Biochemist: The target is the radical SAM core domain of RimO, the ribosomal protein uS12 methylthiotransferase from Francisella philomiragia subsp. philomiragia.

Target sequence: LTPRHYSYLKISEGCNNTCTFCIIPDIRGKLKSRSIDNIMKEAEKLKNAGVKELLVISQDTSAYGVDIKYKSGIWNDKEYQSNILDLATALGDLDMWTRLHYVYPYPHVDKIVPLMAQGKILPYLDVPLQHSSPEVLKRMKRPAHTQKTLDRINKWRDICPDITIRSTFIVGFPGETEADFEHLLDFAEKAQLDRVGCFKYSEVEGAKANQFDNLISEEVKQQRLDEFMGLQAQISAD

Starting nanobody, numbered sequentially along the chain: QVQLVESGGGLVQVGGSLRLSCVVSGSLLLFDEMGWYRQAPGKRREMVADIMDGGIIQYAGSVKGRFTISRDNAKKTSYLQMNNVKPEDTGVYYCRLFHLREYWGQGTQVTVSS

Structure prediction before any mutation:
């Protein structure tokens, strides 16, 4: 067997968010977090097994620990609370490449960026923004203030100039107009994100968005996907 | 240092087939995403096919059903199988890789002739 050079480190299961769409239709119930000492035992075993990079995953890594009231744990004779900031700090002290995936943009996420600047964790932030248009975001039940998001991105880059910002967007969400899509293109050009994934909205059984008016044809969804990815490819090539 | 090297480009007749390969060299061992993009003279670079994080595959509408992307992580290689090619498929084809940042190859020319 080829030795693994990276490993996923799952820190919690489930999610408490109420978004009206689902890129991944498998909702796994309410948030259930692992204690920080349990996670750090696994991380140490992975380091000792030769793993070089940890990919910290959850359906929402920024909410880690809220369900267990940030229960304290001891690792390496130091007390940590089971929250994302303390976990990132502890993992950084393990001297492994560590990056966080699927970070919902709660305000406290801004506190993780200084750890990247300090070299504690990799300068990488995966924040699925989903869209930029206030009207589309409102239908998605996501934060809807585009300028505030651009200002946050600029702040993150001020703190950590080497930061890689990855995001994910959905085109063709019910009710998305040409103006909404052009807003998204304008946002992408202004934000200059380092990598974006873009998906066509796909109806998922049971998702609330399936019942919205103004469904978008598959042809238009494909056109918008092609156009968005072309813009992003040019940004990335520069 | 990471380098992407495309091969397999060239002249192909309309309706024909061509297979592009992209080999990743250097120390990078994890590949979140790999893809193929193309650019005709005077036009914007466009997505042809992407293998996204999690293994999800996307194609441009213009190539869906005709092209197939695959990868072999052990060989650090991405493939683009181009079938039933059309004149509008002419262009420079670039390999793309993402891990912590984007990496691009130098490109390989594909020319579709009648």
């Amino acid at each position: 067997l080829t030795p693994r050079h990276y490993s996923y480190l799952k820190i919690s299961e489930g999610c408490n968010n109420t978004c009206t769409f689902c890129i991944i239709p498998d909702i796994r119930g309410k948030l259930k977090s692992r204690s920080i000492d349990n996670i750090m035992k696994e991380a140490e075993k992975l380091k000792n097994a030769g793993v070089k990079e940890l990919l910290v995953i959850s359906q929402d890594t920024s909410a880690y620990g809220v369900d267990i009231k940030y229960k304290s744990g001891i690792w390496n004779d130091k007390e940590y609370q089971s929250n994302i900031l303390d976990l990132a700090t502890a993992l950084g002290d393990l001297d492994m490449w560590t990056r966080l995936h699927y970070v919902y943009p709660y305000p406290h996420v801004d506190k993780i960026v200084p750890l990247m600047a300090q070299g504690k964790i990799l300068p990488y932030l995966d924040v699925p923004l989903q869209h930029s248009s206030p009207e589309v975001l409102k239908r998605m039940k996501r934060p809807a203030h585009t300028q505030k998001t651009l200002d946050r991105i600029n702040k993150w880059r001020d703190i950590c100039p080497d930061i890689t910002i990855r995001s994910t967007f959905i085109v063709g969400f019910p009710g998305e107009t040409e103006a909404d899509f052009e807003h998204l293109l304008d946002f992408a050009e202004k934000a200059q994100l380092d990598r974006v994934g873009c998906f066509k909205y796909s109806e998922v059984e049971g998702a609330k968005a399936n019942q919205f008016d103004n469904l978008i044809s598959e042809e238009v969804k494909q056109q918008r996907l092609d156009e968005f990815m072309g813009l992003q490819a040019q940004i990335s090539a520069d | 240092q990471v380098q992407l090297v495309e091969s397999g480009g060239g002249l192909v007749q309309v309706g024909g087939s061509l297979r592009l390969s992209c080999v990743v060299s250097g120390s990078l061992l994890l590949f979140d995403e790999m893809g193929w993009y193309r650019q005709a003279p005077g036009k914007r670079r466009e997505m042809v096919a992407d293998i996204m994080d999690g293994g999800i595959i996307q194609y441009a509408g213009s190539v869906k059903g005709r092209f197939t992307i695959s990868r072999d992580n052990a060989k650090k290689t991405s493939y683009l199988q181009m079938n039933n090619v059309k004149p509008e498929d002419t262009g420079v084809y670039y390999c793309r890789l993402f891990h912590l940042r984007e990496y691009w190859g130098q490109g390989t020319q594909v020319t579709v002739s009648s």

Structural biologist: All the structures and binding outcomes here are computed, not measured.

Biochemist: In which direction does Q58V/Y59K/F98D push predicted binding?

Structural biologist: Sharply downward, and no reliable pose emerges. In the starting binder, Q58 and Y59 of CDR2 hydrogen-bond to target C198 and Q222, while F98 of CDR3 rests against target Y124, T164 and R195. Valine cannot make glutamine's side-chain bond, and aspartate replaces a ring with a charge. Either could contribute.

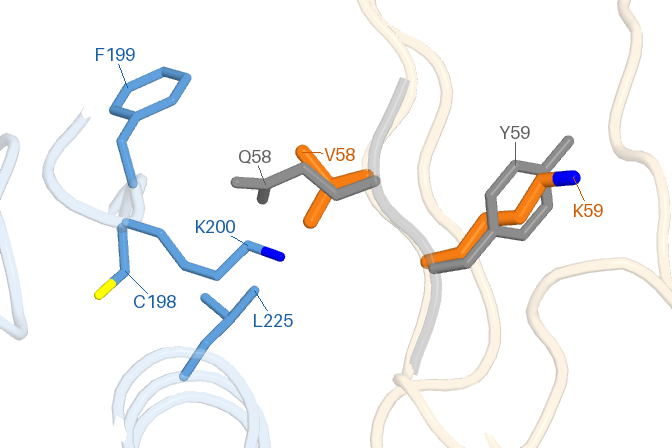
Q58V/Y59K overlaid on the earlier pose near target C198, F199 and L225, with old side chains gray, new ones orange and target residues blue. Only one of the repeated predictions is pictured each time, with dashes for its possible hydrogen bonds; a bond that most other predictions lack is treated as absent in the text.

Biochemist: Can you tell me whether L30A improves or worsens binding?

Structural biologist: It improves predicted binding and becomes the running best. Leucine at this CDR1 position touches target Y6 and L55, and alanine keeps only Y6. A lost contact doesn't explain a gain, though a smaller side chain may let the loop settle more comfortably.

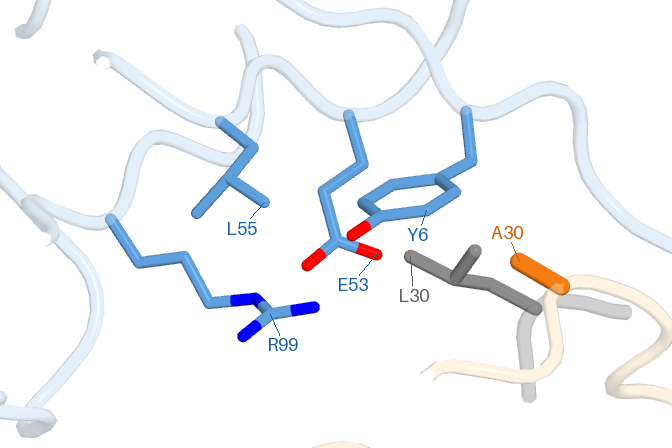
L30A beside target Y6, E53 and L55.

Biochemist: True or false: the Y59N/F98V/L100G variant binds less tightly than the running best.

Structural biologist: True, the prediction is far weaker, with no dependable pose. Binder F98 and L100 together cover target Y124, and L100 also reaches target W97, R99 and L122. Shrinking both probably strips much of CDR3's hydrophobic contact, although Y59N's share is unknown.

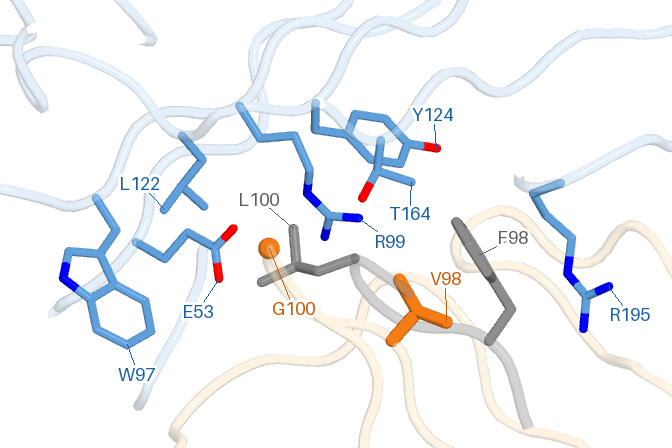
F98V and L100G near target W97, L122 and Y124.

Biochemist: Indicate whether S27N/E33F/F98L raises, lowers or preserves binding.

Structural biologist: It lowers it greatly in the model, leaving the placement uncertain. Binder S27 only grazes the target, but E33 in CDR1 forms salt bridges with target R166 and R195, which phenylalanine cannot do. The binder's F98 ring goes too, so there are two plausible causes.

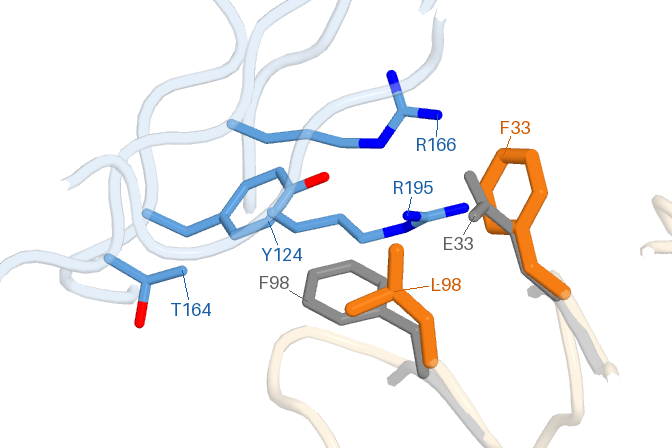
E33F and F98L superposed on the earlier pose, with target Y124, R166 and R195.

Biochemist: Which way does G26Q/M52T/L100D move binding?

Structural biologist: Downward, by prediction. Binder D100 keeps the backbone hydrogen bond to target T164 but loses leucine's packing, and a carboxylate probably suits that largely hydrophobic patch poorly. Binder T52 retains target F199 but gives up G197, while Q26 reaches target R4. The salt bridge from binder D32 to target R99 also disappears.

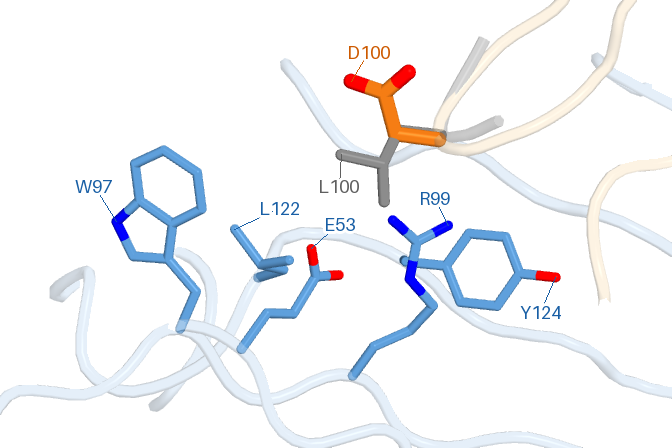
L100D among target W97, R99, L122 and Y124.

Biochemist: Does L29I/E33Y/R96P improve or worsen binding?

Structural biologist: It worsens predicted binding severely, and the pose becomes unreliable. Binder L29 has no stable contact to lose, but E33Y removes the charge that pairs with both target arginines. R96P removes a positive charge near target R195, which might help, yet proline could distort the base of CDR3.

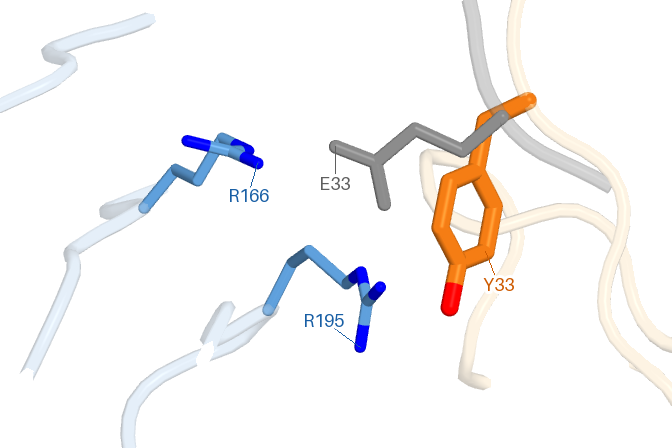
E33Y overlaid on the earlier pose beside target R166 and R195.

Biochemist: True or false: E33P binds less tightly than the running best.

Structural biologist: True, it is predicted to be much weaker, with no trustworthy pose. This single mutation shows that binder position 33 matters by itself. Proline may also strain the backbone, but phenylalanine, tyrosine and proline all lack the charge for target R166 and R195, the simplest common explanation.

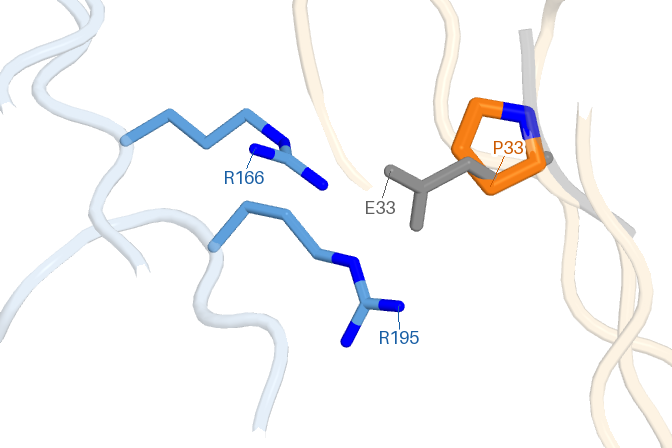
E33P superposed on the earlier pose, facing target R166 and R195.

Biochemist: Does M52I/H99N/R101K raise, lower or preserve binding?

Structural biologist: It raises predicted binding, and all three mutations join the running best. Binder I52 keeps target F199 but loses G197. Binder H99 hydrogen-bonds to target E53 and R99, whereas asparagine holds only target R99, through a backbone bond. Neither residue at binder position 101 makes a lasting contact here, and binder D32 loses its salt bridge. The contacts don't account for the gain.

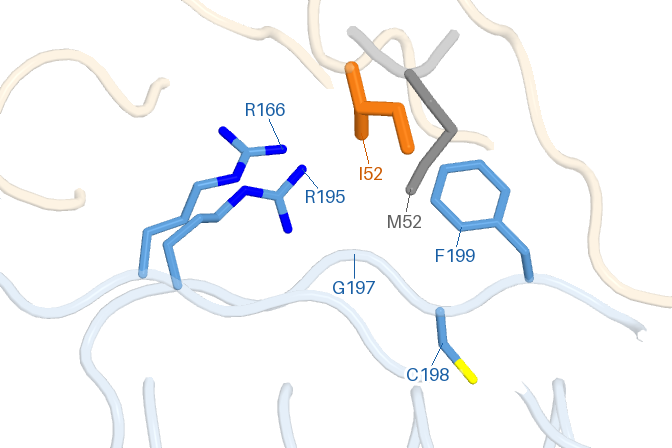
M52I near target G197, C198 and F199.

Biochemist: In which direction does F31I/I52Q/L100I push binding?

Structural biologist: Steeply downward in the prediction. Binder F31 lies against target Y6 and L55, with a backbone bond to target E53, and isoleucine keeps none of that. Binder Q52 only brushes target F199. Binder I100 actually touches more residues than leucine, and CDR1 gains contacts elsewhere, so added contacts need not mean a better fit.

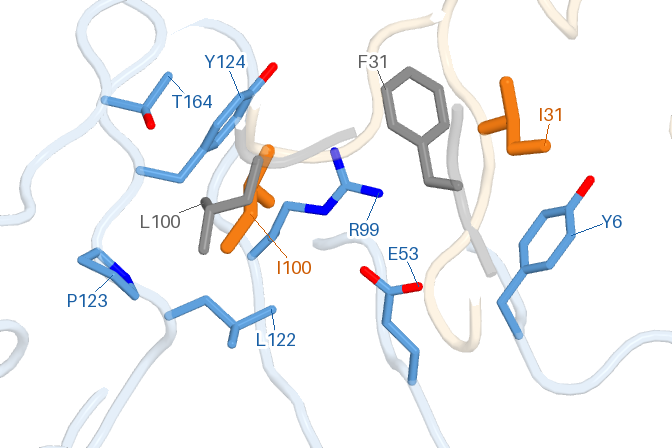
F31I and L100I with target Y6, E53, L122 and Y124.

Biochemist: Can you tell me whether E102M improves or worsens binding?

Structural biologist: Neither; the prediction looks neutral, so it isn't kept. This CDR3 position trades a hydrogen bond to target S236 for packing against target R195 and S236, while binder W104 loses its own bond to that serine. The gains and losses may simply cancel.

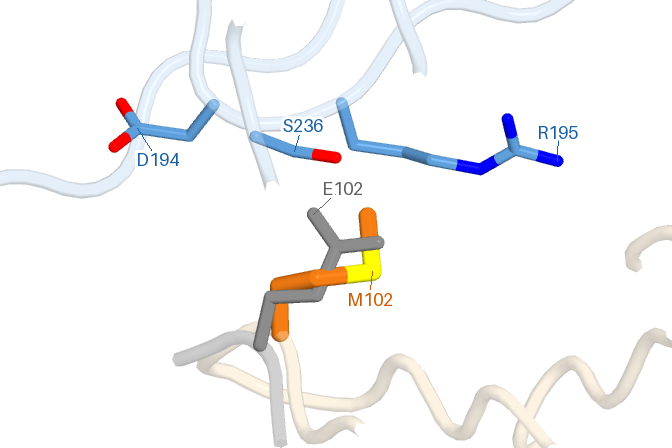
E102M beside target R195 and S236.

Biochemist: True or false: D53F/G55D/E102M binds less tightly than the running best.

Structural biologist: False; it is predicted to bind more tightly and becomes the running best. In CDR2, D53 scarcely reaches the target, whereas phenylalanine lies against target Y102 and R166, good partners for an aromatic ring. Binder I51 gains a backbone bond to target R195, which M102 also touches. Since E102M alone is neutral and binder D55 makes no steady contact, the ring is the likeliest contributor, though it isn't isolated.

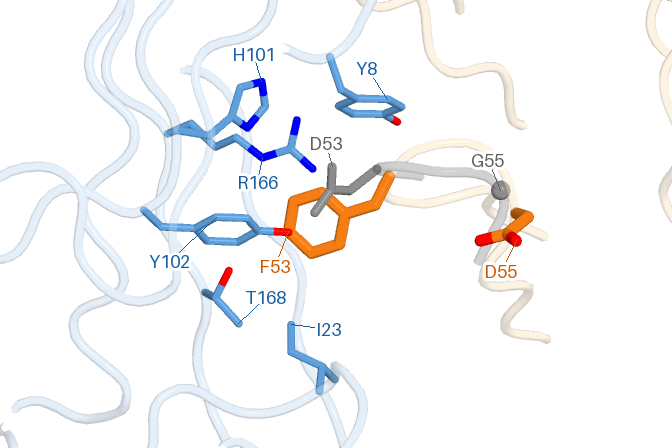
D53F and G55D near target H101, Y102 and R166.

Biochemist: Indicate whether L29K/D50E/L100G raises, lowers or preserves binding.

Structural biologist: It lowers it, according to the model. Binder position 29 leaves target W97 and L122 for target E53. Binder E50 preserves the salt bridge to target R195, but I51's backbone bond there goes. Binder G100 still bonds to target T164 yet cannot cover P123 and Y124. Losing two leucines' hydrophobic contact is a plausible cause.

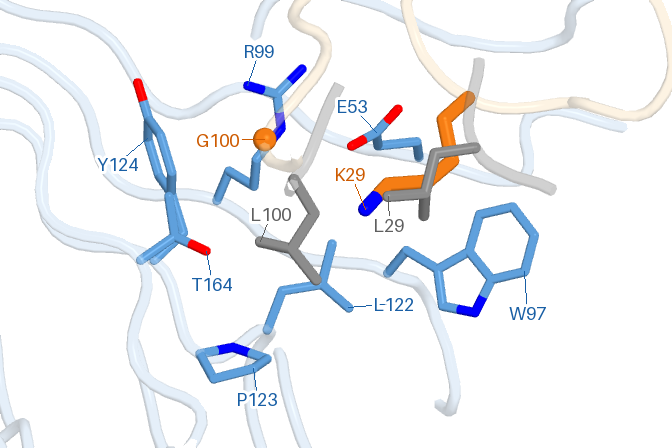
L29K and L100G around target E53, W97, P123 and Y124.

Biochemist: Which way does F31L/G54P/I57K move binding?

Structural biologist: Nowhere; predicted binding stays put, and the running best stands. Binder L31 gives up phenylalanine's contacts with target Y6, E53, L55 and R99. In CDR2, P54 skims target Y8 and Y102, and K57 has no steady partner. Binder D32 regains its salt bridge to target R99, which may compensate. The ring at binder position 31 appears dispensable here.

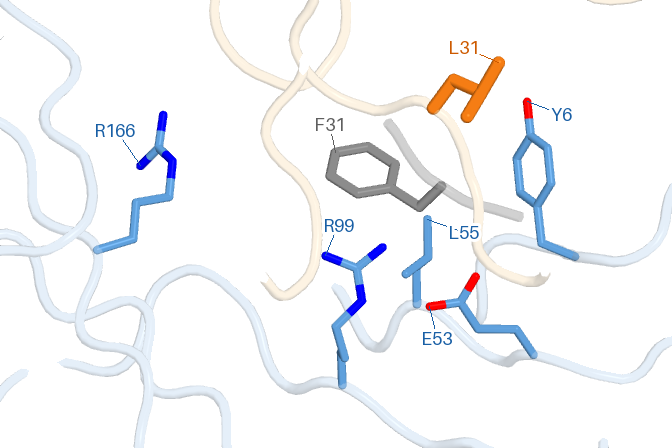
F31L next to target Y6, L55 and R99.

Biochemist: Does I52V/F53H/Y59D improve or worsen binding?

Structural biologist: It worsens it in the model. Binder V52 still meets target F199, and D59 keeps the backbone bond to target Q222. The clearest change is at binder position 53, where histidine leaves target Y102 and R166 for F199. That fits a useful role for phenylalanine without proving it.

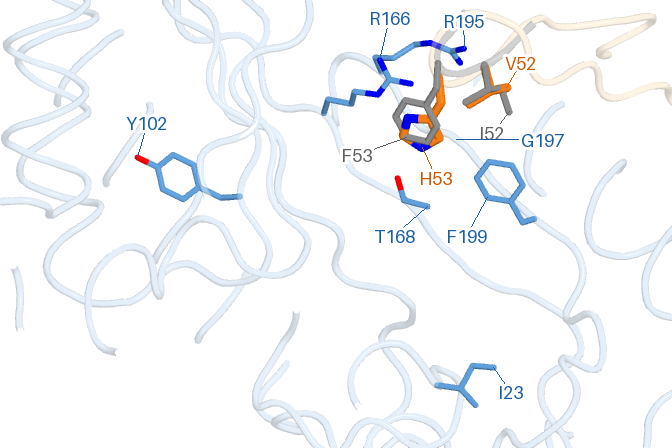
I52V and F53H with target Y102, R166 and F199.

Biochemist: True or false: L28R/G54P/I57K binds less tightly than the running best.

Structural biologist: False; predicted binding is roughly equal, so nothing carries forward. Binder R28 rests against target W97, which leucine hardly reaches. Binder P54 and K57 again offer little direct contact, and F53 swaps target R166 for Y8. These positions seem tolerant of change.

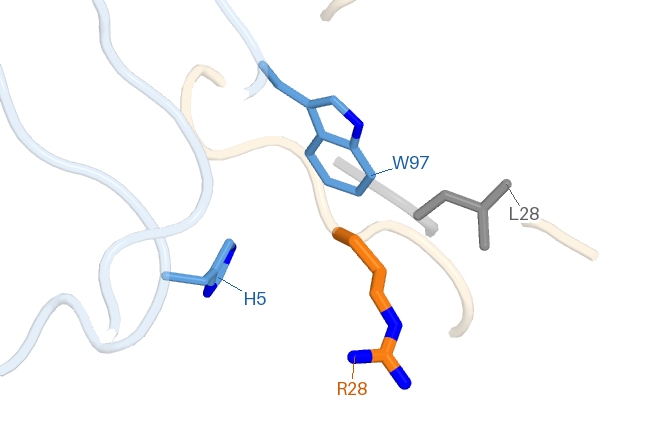
L28R near target H5 and W97.

Biochemist: Does A30Y/F31I/I52Q raise, lower or preserve binding?

Structural biologist: It preserves predicted binding and isn't adopted. Binder Y30 touches target Y6 and hydrogen-bonds to target E53, while I31 again loses phenylalanine's contacts. Binder Q52 trades target F199 for G197 and a bond to the C198 backbone. F31I/I52Q also appears in the much weaker L100I variant, so that loss may reflect L100I, or else tyrosine and the newer background compensate here.

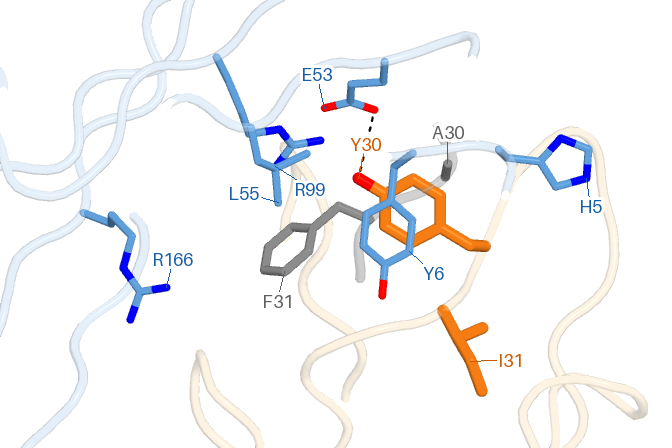
A30Y and F31I beside target Y6, E53 and L55.

Biochemist: Which design is best overall?

Structural biologist: The one carrying L30A/M52I/D53F/G55D/H99N/R101K/E102M. It is predicted to bind far better than the start, with a confidently modelled interface.

Its sequence is: QVQLVESGGGLVQVGGSLRLSCVVSGSLLAFDEMGWYRQAPGKRREMVADIIFGDIIQYAGSVKGRFTISRDNAKKTSYLQMNNVKPEDTGVYYCRLFNLKMYWGQGTQVTVSS

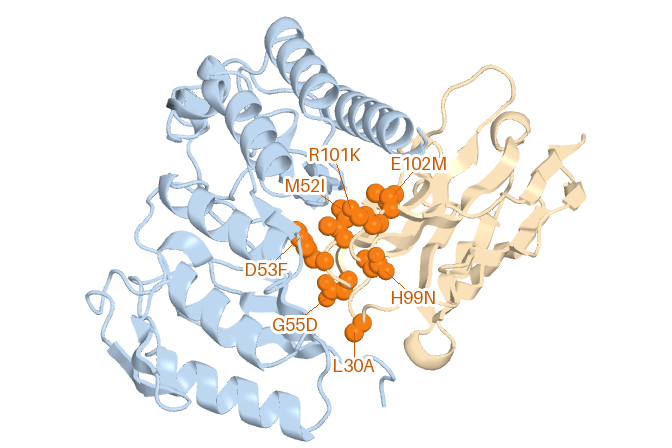
The final complex, with the target pale blue, the binder pale orange and side chains that differ from the start as orange spheres.

Biochemist: What does this target want from a binder?

Structural biologist: The predictions favor acidic side chains facing target R166 and R195. Binder E33 pairs with both and has the strongest support, while D50 adds a salt bridge to R195.

They also favor hydrophobic cover around target Y124 from binder F98 and L100. Every variant that changes either fares worse, though always alongside other mutations. In CDR2, the favored arrangement puts phenylalanine at 53 against target Y102 and R166, isoleucines at 52 and 56 against target F199, and Q58 bonded to the target C198 backbone. In CDR1, alanine beats leucine at 30, although tyrosine is tolerated in one combination. Binder positions 28, 31, 54, 57 and 102 appear more forgiving.

The predictions argue against removing the binder's charge at 33, shrinking or charging its side chains at 98 and 100, and assuming that extra contacts mean tighter binding.